Side-chain swaps in an antibody Fv modelled against nematode SRP72

The site posed a problem of nonpolar fit: its largely helical surface presented leucine, isoleucine, valine and phenylalanine side chains among lysines and glutamines. A binder had to cover the greasy groups without stranding the polar ones. The target was signal recognition particle subunit SRP72 from Spirurina, identified by orthology to a C. elegans protein and possibly represented by a single domain. All structures and effects described here were predictions from a structural model, and none was verified by measurement.

Target sequence: MVVEGGSAAAKQCFVELAKADTSGDYDKALKTANKILRNFPKETLAFKCKLVAQIQLGMFQDALALIKKTPPQHMGYG

Starting Fv: VH: EVQLLESGGGLVQPGGSLRLSCAASGLDFDDYILTWVRQAPGKGLEWVSGILVVISDPYYADSVKGRFTISRDNSKNTLYLQMNSLRAEDTAVYYCAKADIGSRSLDYWGQGTLVTVSS VL: DIQMTQSPSSLSASVGDRVTITCRSSQGISHFLAWYQQKPEKAPQSLIYAASKLQSGVPSRFSGSGSGTDFTLTISNLQPEDFATYYCQQILGILQTFGGGTKVEIK

Backbone model:
Amino acid sequence: MVVEGGSAAAKQCFVELAKADTSGDYDKALKTANKILRNFPKETLAFKCKLVAQIQLGMFQDALALIKKTPPQHMGYG
Amino acid sequence: EVQLLESGGGLVQPGGSLRLSCAASGLDFDDYILTWVRQAPGKGLEWVSGILVVISDPYYADSVKGRFTISRDNSKNTLYLQMNSLRAEDTAVYYCAKADIGSRSLDYWGQGTLVTVSS
Amino acid sequence: DIQMTQSPSSLSASVGDRVTITCRSSQGISHFLAWYQQKPEKAPQSLIYAASKLQSGVPSRFSGSGSGTDFTLTISNLQPEDFATYYCQQILGILQTFGGGTKVEIK
């Protein structure tokens, strides 16, 4: 369940991000992405969701730090 | 140093298509946004489209959404703007520009390429 | 989309004058605003980012202020090279809308 919840939550984060393009509420997407990454640190969709949410919220230094710490290639898949 | 060189502008009929290119050099990392900004003759600047390079995530102004597509080459050195269903109001000089994610201002600009949409 | 309203659309001034240009956003953008200078037939050049931070090489007679929805560009001791068009831009999101521009002309 936790493994399925992680994958399902990652897809939900993407859905929340799409809704935020209309509503402006990127905070929800960021919160969900952080929760997923806490439990599944290598989840690529959650990384992308977090990055976009941080940029849209004006958290540019956090977004830059995120890119420098965890580039997609660093997650060990091709 | 960062250099941005646009090409592909020209004269096209309404309803036609055109693809702009921006050759980028001097970009060492993926921590930036590449942007198209246009300026109609005698008018102000209009943000058209941008791409968050690290994840190749595209964004569009409402005025062009559904007609224009921003993309990058696999080489990461060339930005494209595919413009379909062109209208007279798309006539402008099109600039390619770059923003660092940190500062967010457009700190490097190309010299622009003119697109004229006329019967 | 966040709309940016810039005023005045044009102004006339003399060398040595102090000029003020305003920019207003349709919603709060904190300090995420940039200013650009554009001379005829040239690409714009960045002047100020984050509302008040000067880009490298920009003379100190340029200053920016404001946060939230109301922002100001001030040029003290206007010089001949400062006669140009100035644009504000919101830089909060990825979609970065511009103001309509202010043309600064010699009186």

Residues were numbered sequentially along each chain, not by an antibody convention. Binder residues are marked heavy or light. Each round modified the best design so far, termed the template.

Round 1. Heavy V54I, Y59A and R104Y were combined. Heavy Val54 had rested on target Ile67, heavy Tyr59 had grazed target Val52 and Gln56, and heavy Arg104 had lain against target Phe60. The predicted effect on binding was unfavorable. No reliable pose emerged, so the loss could not be traced to any one swap, and the starting design remained the template.

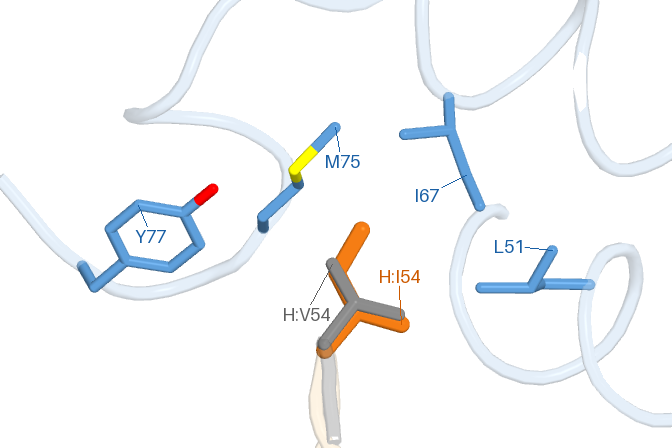
Heavy V54I near target Leu51, Ile67, Met75 and Tyr77, with the old side chain gray, the new one orange and target residues blue. Each close-up shows one of several predicted models, with close polar atoms joined by dashes; only those that persist from model to model count as bonds in the text.

Round 2. Heavy I55F and R104I replaced side chains that had contacted target Lys48 and Phe60, respectively. The pair impaired predicted binding and was dropped. The model could not place the variant with confidence. A ring at heavy position 55 may have fitted poorly, or isoleucine may have been a poor substitute for the long, polar arginine.

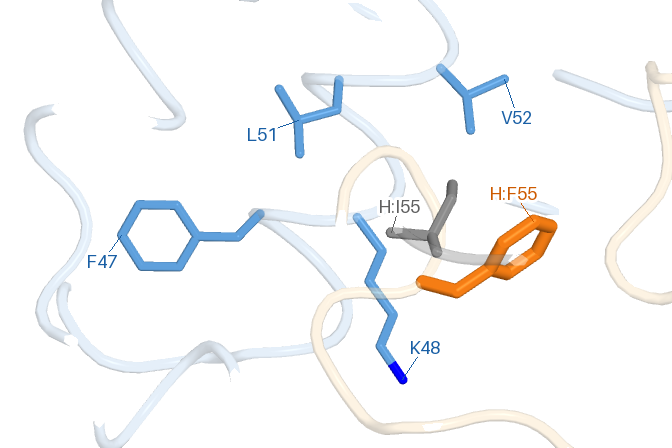
Heavy I55F beside target Phe47, Lys48, Leu51 and Val52.

Round 3. Heavy R104W changed the residue on target Phe60, and light I94L changed one that had sat against target Ile55 and Gln56. The model indicated a probable impairment, and the template stood. The binding mode was again uncertain. Tryptophan added bulk and leucine moved a branch point, either of which could have disturbed the fit.

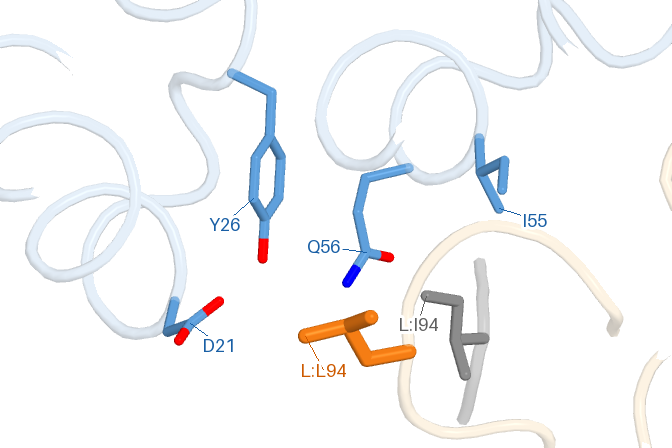
Light I94L, laid onto the earlier design's pose, with target Asp21, Tyr26, Ile55 and Gln56.

Round 4. Heavy I55L and Y59E altered the contact with target Lys48 and the glancing approach to target Val52 and Gln56. In this model, the swaps appeared to leave the Fv worse at binding, and neither was kept. No dependable pose was found. Possible causes were the reshaped side chain at heavy position 55 and the loss of the tyrosine ring.

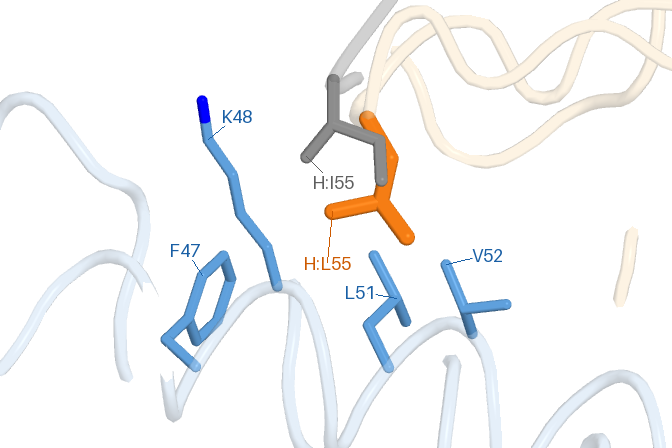
Heavy I55L, superposed on the earlier design's pose, with target Phe47, Lys48, Leu51 and Val52.

Round 5. Heavy Y59N was paired with light I94W. The tyrosine had skimmed target Val52 and Gln56, and the isoleucine had contacted target Ile55 and Gln56. The substitutions reduced predicted affinity and were discarded. The complex was too uncertain to read, although tryptophan may have been too large for the space.

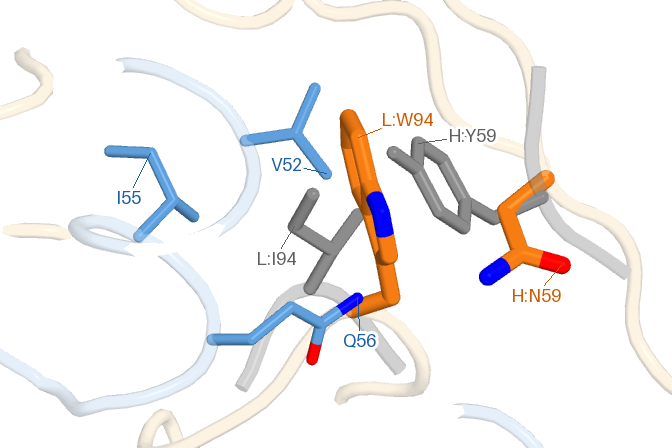
Light I94W and heavy Y59N with target Val52, Ile55 and Gln56.

Round 6. Heavy I101V and light I94V each removed a carbon, the first beside target Phe60 and the second beside target Ile55 and Gln56. The model expected binding to fall, so the template was unchanged. No convincing pose remained. Trimming both side chains may have left too little nonpolar contact.

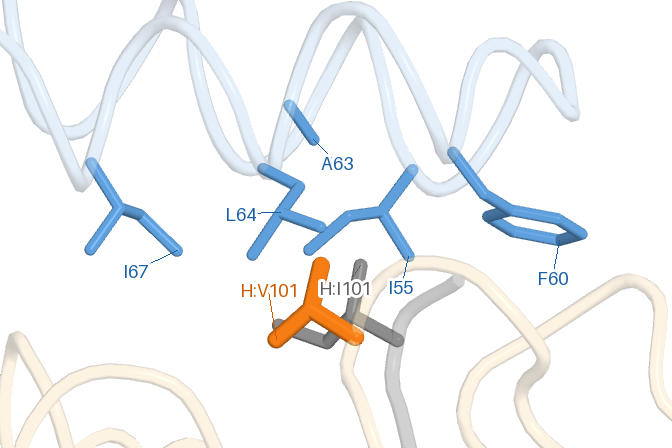
Heavy I101V with target Ile55, Phe60, Ala63, Leu64 and Ile67.

Round 7. Heavy S56G changed a residue with no stable target contact, and heavy R104N shortened the one on target Phe60. The prediction was favorable, and this variant became the template. Heavy Asn104 still lay against Phe60, heavy Gly56 made no lasting contact, and light Leu92 gained a contact with target Leu57. A compact, neutral amide or a more flexible CDR-H2 may have let the Fv settle closer, but the two contributions were not separated.

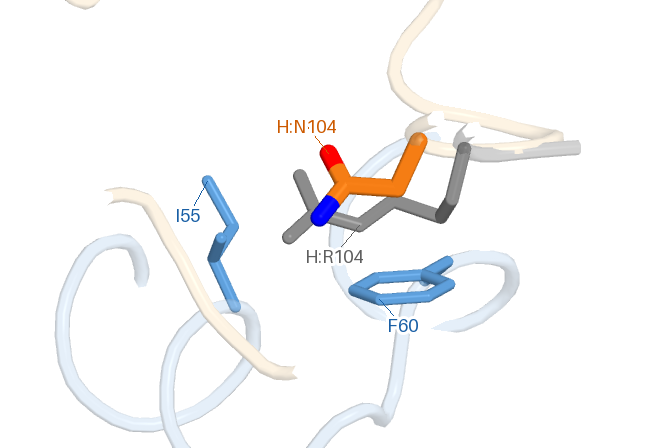
Heavy R104N with target Ile55 and Phe60.

Round 8. Heavy D57N was tested alone, at a residue that had only brushed target Val52. It improved predicted binding and was carried forward. The asparagine touched Val52 just as faintly, so contacts did not explain the gain. Because the two side chains were similar in shape, removal of a negative charge near nonpolar surface was a plausible cause.

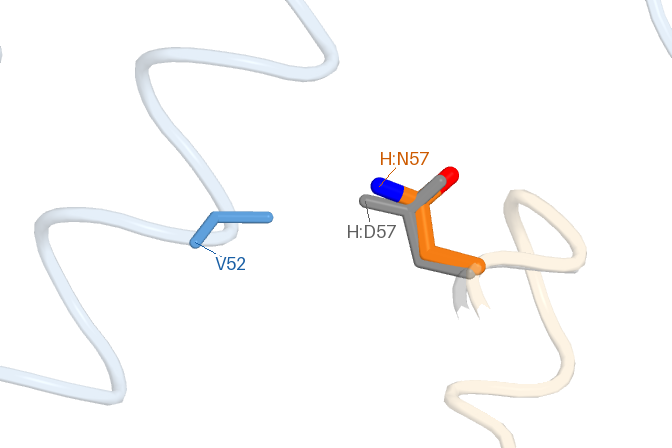
Heavy D57N beside target Val52.

Round 9. Light G93D added a side chain where glycine had lightly touched target Ile55, Gln56 and Phe60. The model pointed to a severe impairment, and the swap was rejected. The Fv no longer adopted a credible pose. Aspartate probably crowded a close approach, placed charge against nonpolar groups, or disfavored a backbone shape that glycine allowed.

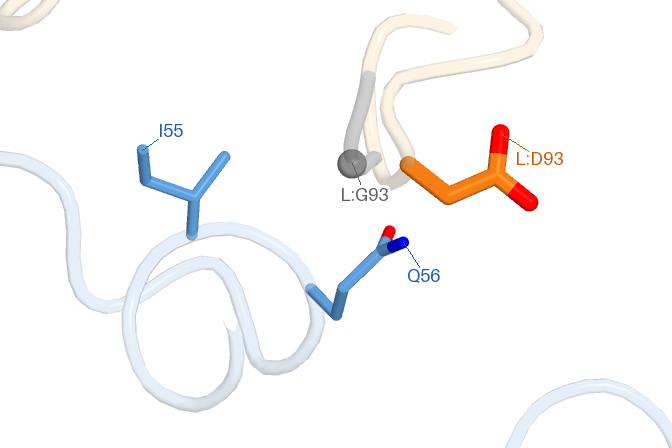
Light G93D, laid onto the earlier design's pose, with target Ile55 and Gln56.

Round 10. Heavy S103T was combined with light F32N and I94F. Heavy Ser103 had grazed target Phe60, and light Phe32 had covered target Gly58 and Phe60. Light Ile94 had contacted target Ile55, with a backbone hydrogen bond to target Gln56. In the model, the Fv appeared better at binding, and all three swaps entered the template. Light Phe94 spread across target Val52, Ile55 and Gln56, while light Asn32 kept Phe60 and heavy Thr103 still only skimmed it. Heavy Ile101 gained target Ala63, and light Gly93 formed a main-chain hydrogen bond with the backbone of target Ile55. Broader coverage by the new ring was an attractive explanation, though it was not isolated.

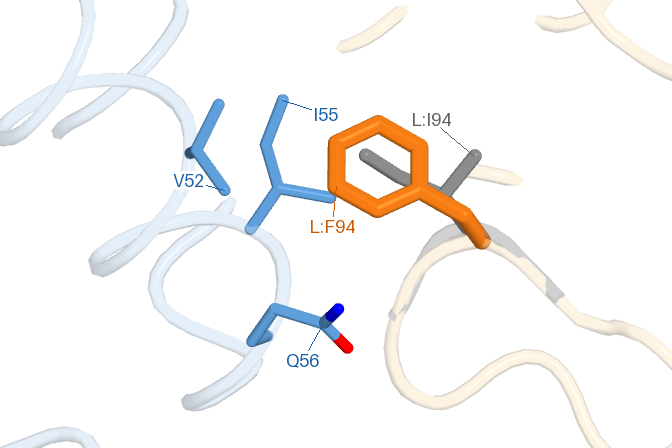
Light I94F with target Val52, Ile55 and Gln56.

Round 11. Heavy D31E lengthened a residue on target Leu64 and Ile67, and light F94A removed the ring from target Val52, Ile55 and Gln56. The substitutions sharply reduced predicted affinity and were not retained. Heavy Glu31 contacted target Leu64 and Lys68, whereas light Ala94 made only a backbone hydrogen bond to Gln56. Heavy Leu52 also lost target Ile55, and light Asn32 lost target Phe60. Removing the ring probably loosened the surrounding interface, although the glutamate may have contributed.

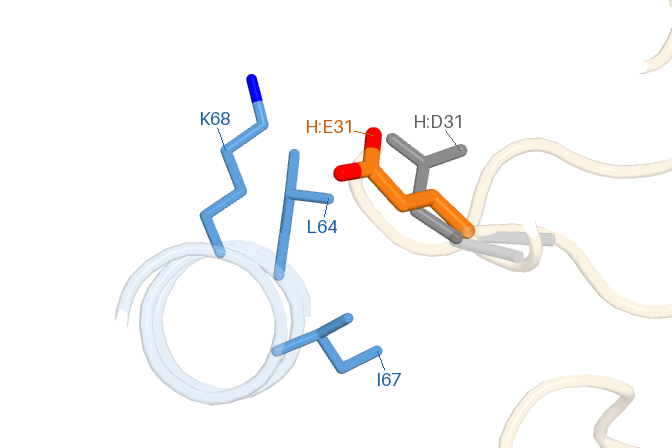
Heavy D31E with target Leu64, Ile67 and Lys68.

Round 12. Heavy I101V shortened a residue on target Ala63, Leu64 and Ile67, and light N32H enlarged one on target Phe60. Binding was expected to hold roughly level, and the template stayed. The valine preserved the isoleucine's contacts, and the histidine reached target Gly58 as well as Phe60. Both swaps seemed tolerated, unless their effects cancelled. The loss in round 6 may therefore have reflected light I94V or the earlier template.

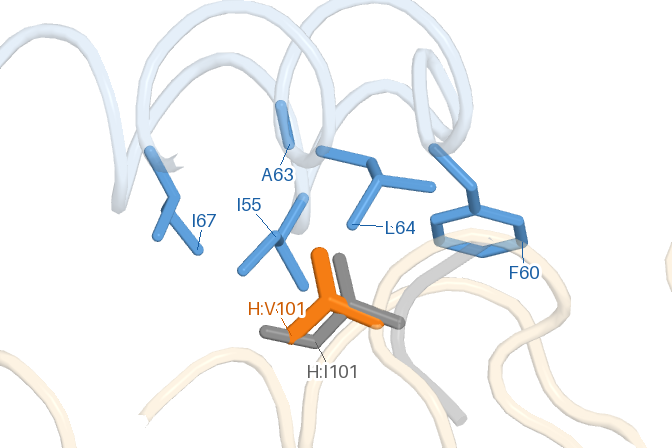
Heavy I101V with target Ile55, Phe60, Ala63, Leu64 and Ile67.

Round 13. Heavy Y59F and I101L accompanied light F94I. Heavy Tyr59 had brushed target Val52, heavy Ile101 had covered target Ala63, Leu64 and Ile67, and light Phe94 had spanned target Val52, Ile55 and Gln56. The predicted effect was strongly unfavorable, and the set was abandoned. Heavy Phe59 still grazed Val52, but heavy Leu101 exchanged Leu64 and Ile67 for Ile55. Light Ile94 lost Val52, keeping Ile55 and making a backbone hydrogen bond to Gln56. Thinner coverage of both nonpolar patches was the likely cause.

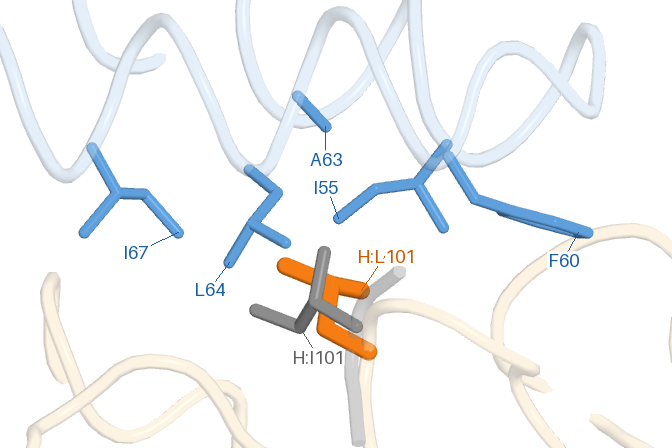
Heavy I101L with target Ile55, Phe60, Ala63, Leu64 and Ile67.

Round 14. Heavy I55M and N104L replaced the residues on target Lys48 and Phe60, respectively. The pair greatly impaired predicted binding and was set aside. No trustworthy pose was obtained. Flexible methionine may have fitted less well than β-branched isoleucine, or heavy position 104 may have needed a polar end group despite its aromatic neighbor.

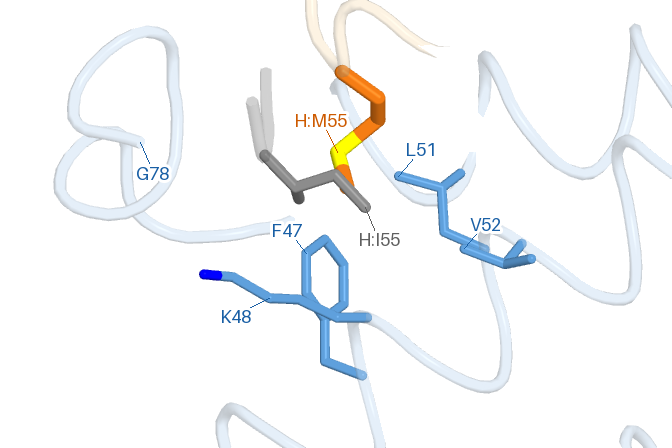
Heavy I55M with target Phe47, Lys48, Leu51, Val52 and Gly78.

Round 15. Heavy F29N and P58T changed residues in CDR-H1 and CDR-H2 that had made no consistent target contact. The model indicated a probable improvement, and both were adopted. Neither new residue engaged the target steadily, so contacts left the gain unexplained. An indirect effect on loop shape was possible.

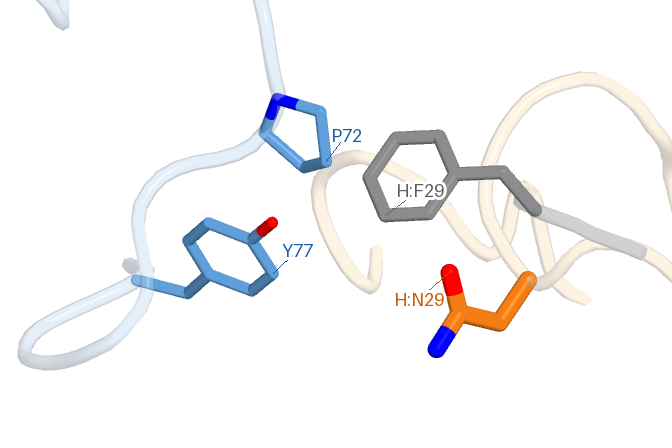
Heavy F29N with target Pro72 and Tyr77.

The round 15 variant was the best overall, with a confidently modelled interface and far better predicted binding than the start. It carried heavy F29N, S56G, D57N, P58T, S103T and R104N, and light F32N and I94F.

Final Fv: VH: EVQLLESGGGLVQPGGSLRLSCAASGLDNDDYILTWVRQAPGKGLEWVSGILVVIGNTYYADSVKGRFTISRDNSKNTLYLQMNSLRAEDTAVYYCAKADIGTNSLDYWGQGTLVTVSS VL: DIQMTQSPSSLSASVGDRVTITCRSSQGISHNLAWYQQKPEKAPQSLIYAASKLQSGVPSRFSGSGSGTDFTLTISNLQPEDFATYYCQQILGFLQTFGGGTKVEIK

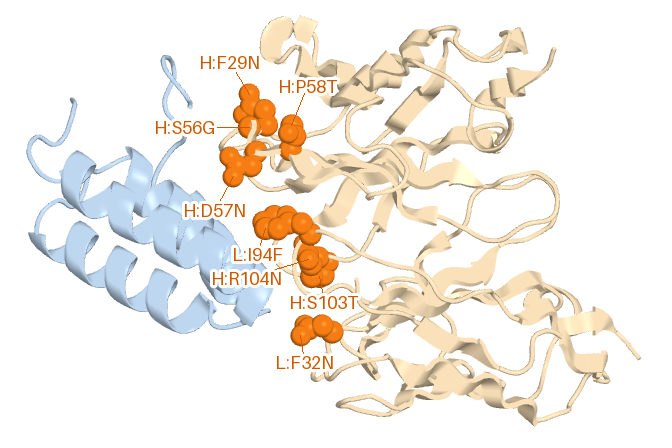
The final complex, with the target pale blue, the binder pale orange and side chains that differ from the start as orange spheres.

Overall, the predictions favored closely fitted nonpolar side chains over the target's helices. Light Phe94 covered target Val52, Ile55 and Gln56, and light Leu92 met target Leu57. Heavy Leu52 lay on target Leu51 and Ile55, heavy Val54 on Ile67, and heavy Ile55 on Phe47, Lys48 and Leu51. Heavy position 101 suited a β-branched residue against target Ala63, Leu64 and Ile67.

Polar groups completed the modelled interface. Heavy Asn104 and light Asn32 lay against target Phe60, and heavy Asp31 contacted target Leu64 while forming a salt bridge to Lys68. Light Gly93 and heavy Gly102 made backbone hydrogen bonds to target Ile55 and Gln61, respectively.

The clearest features to avoid, each tested alone, were aspartate at light position 93 and at heavy position 57. With less certainty, because the swaps came in combinations, the predictions also disfavored hydrophobic or aromatic residues at heavy 104, leucine at heavy 101, replacement of heavy Ile55 or Tyr59, and smaller side chains or tryptophan in place of phenylalanine at light 94.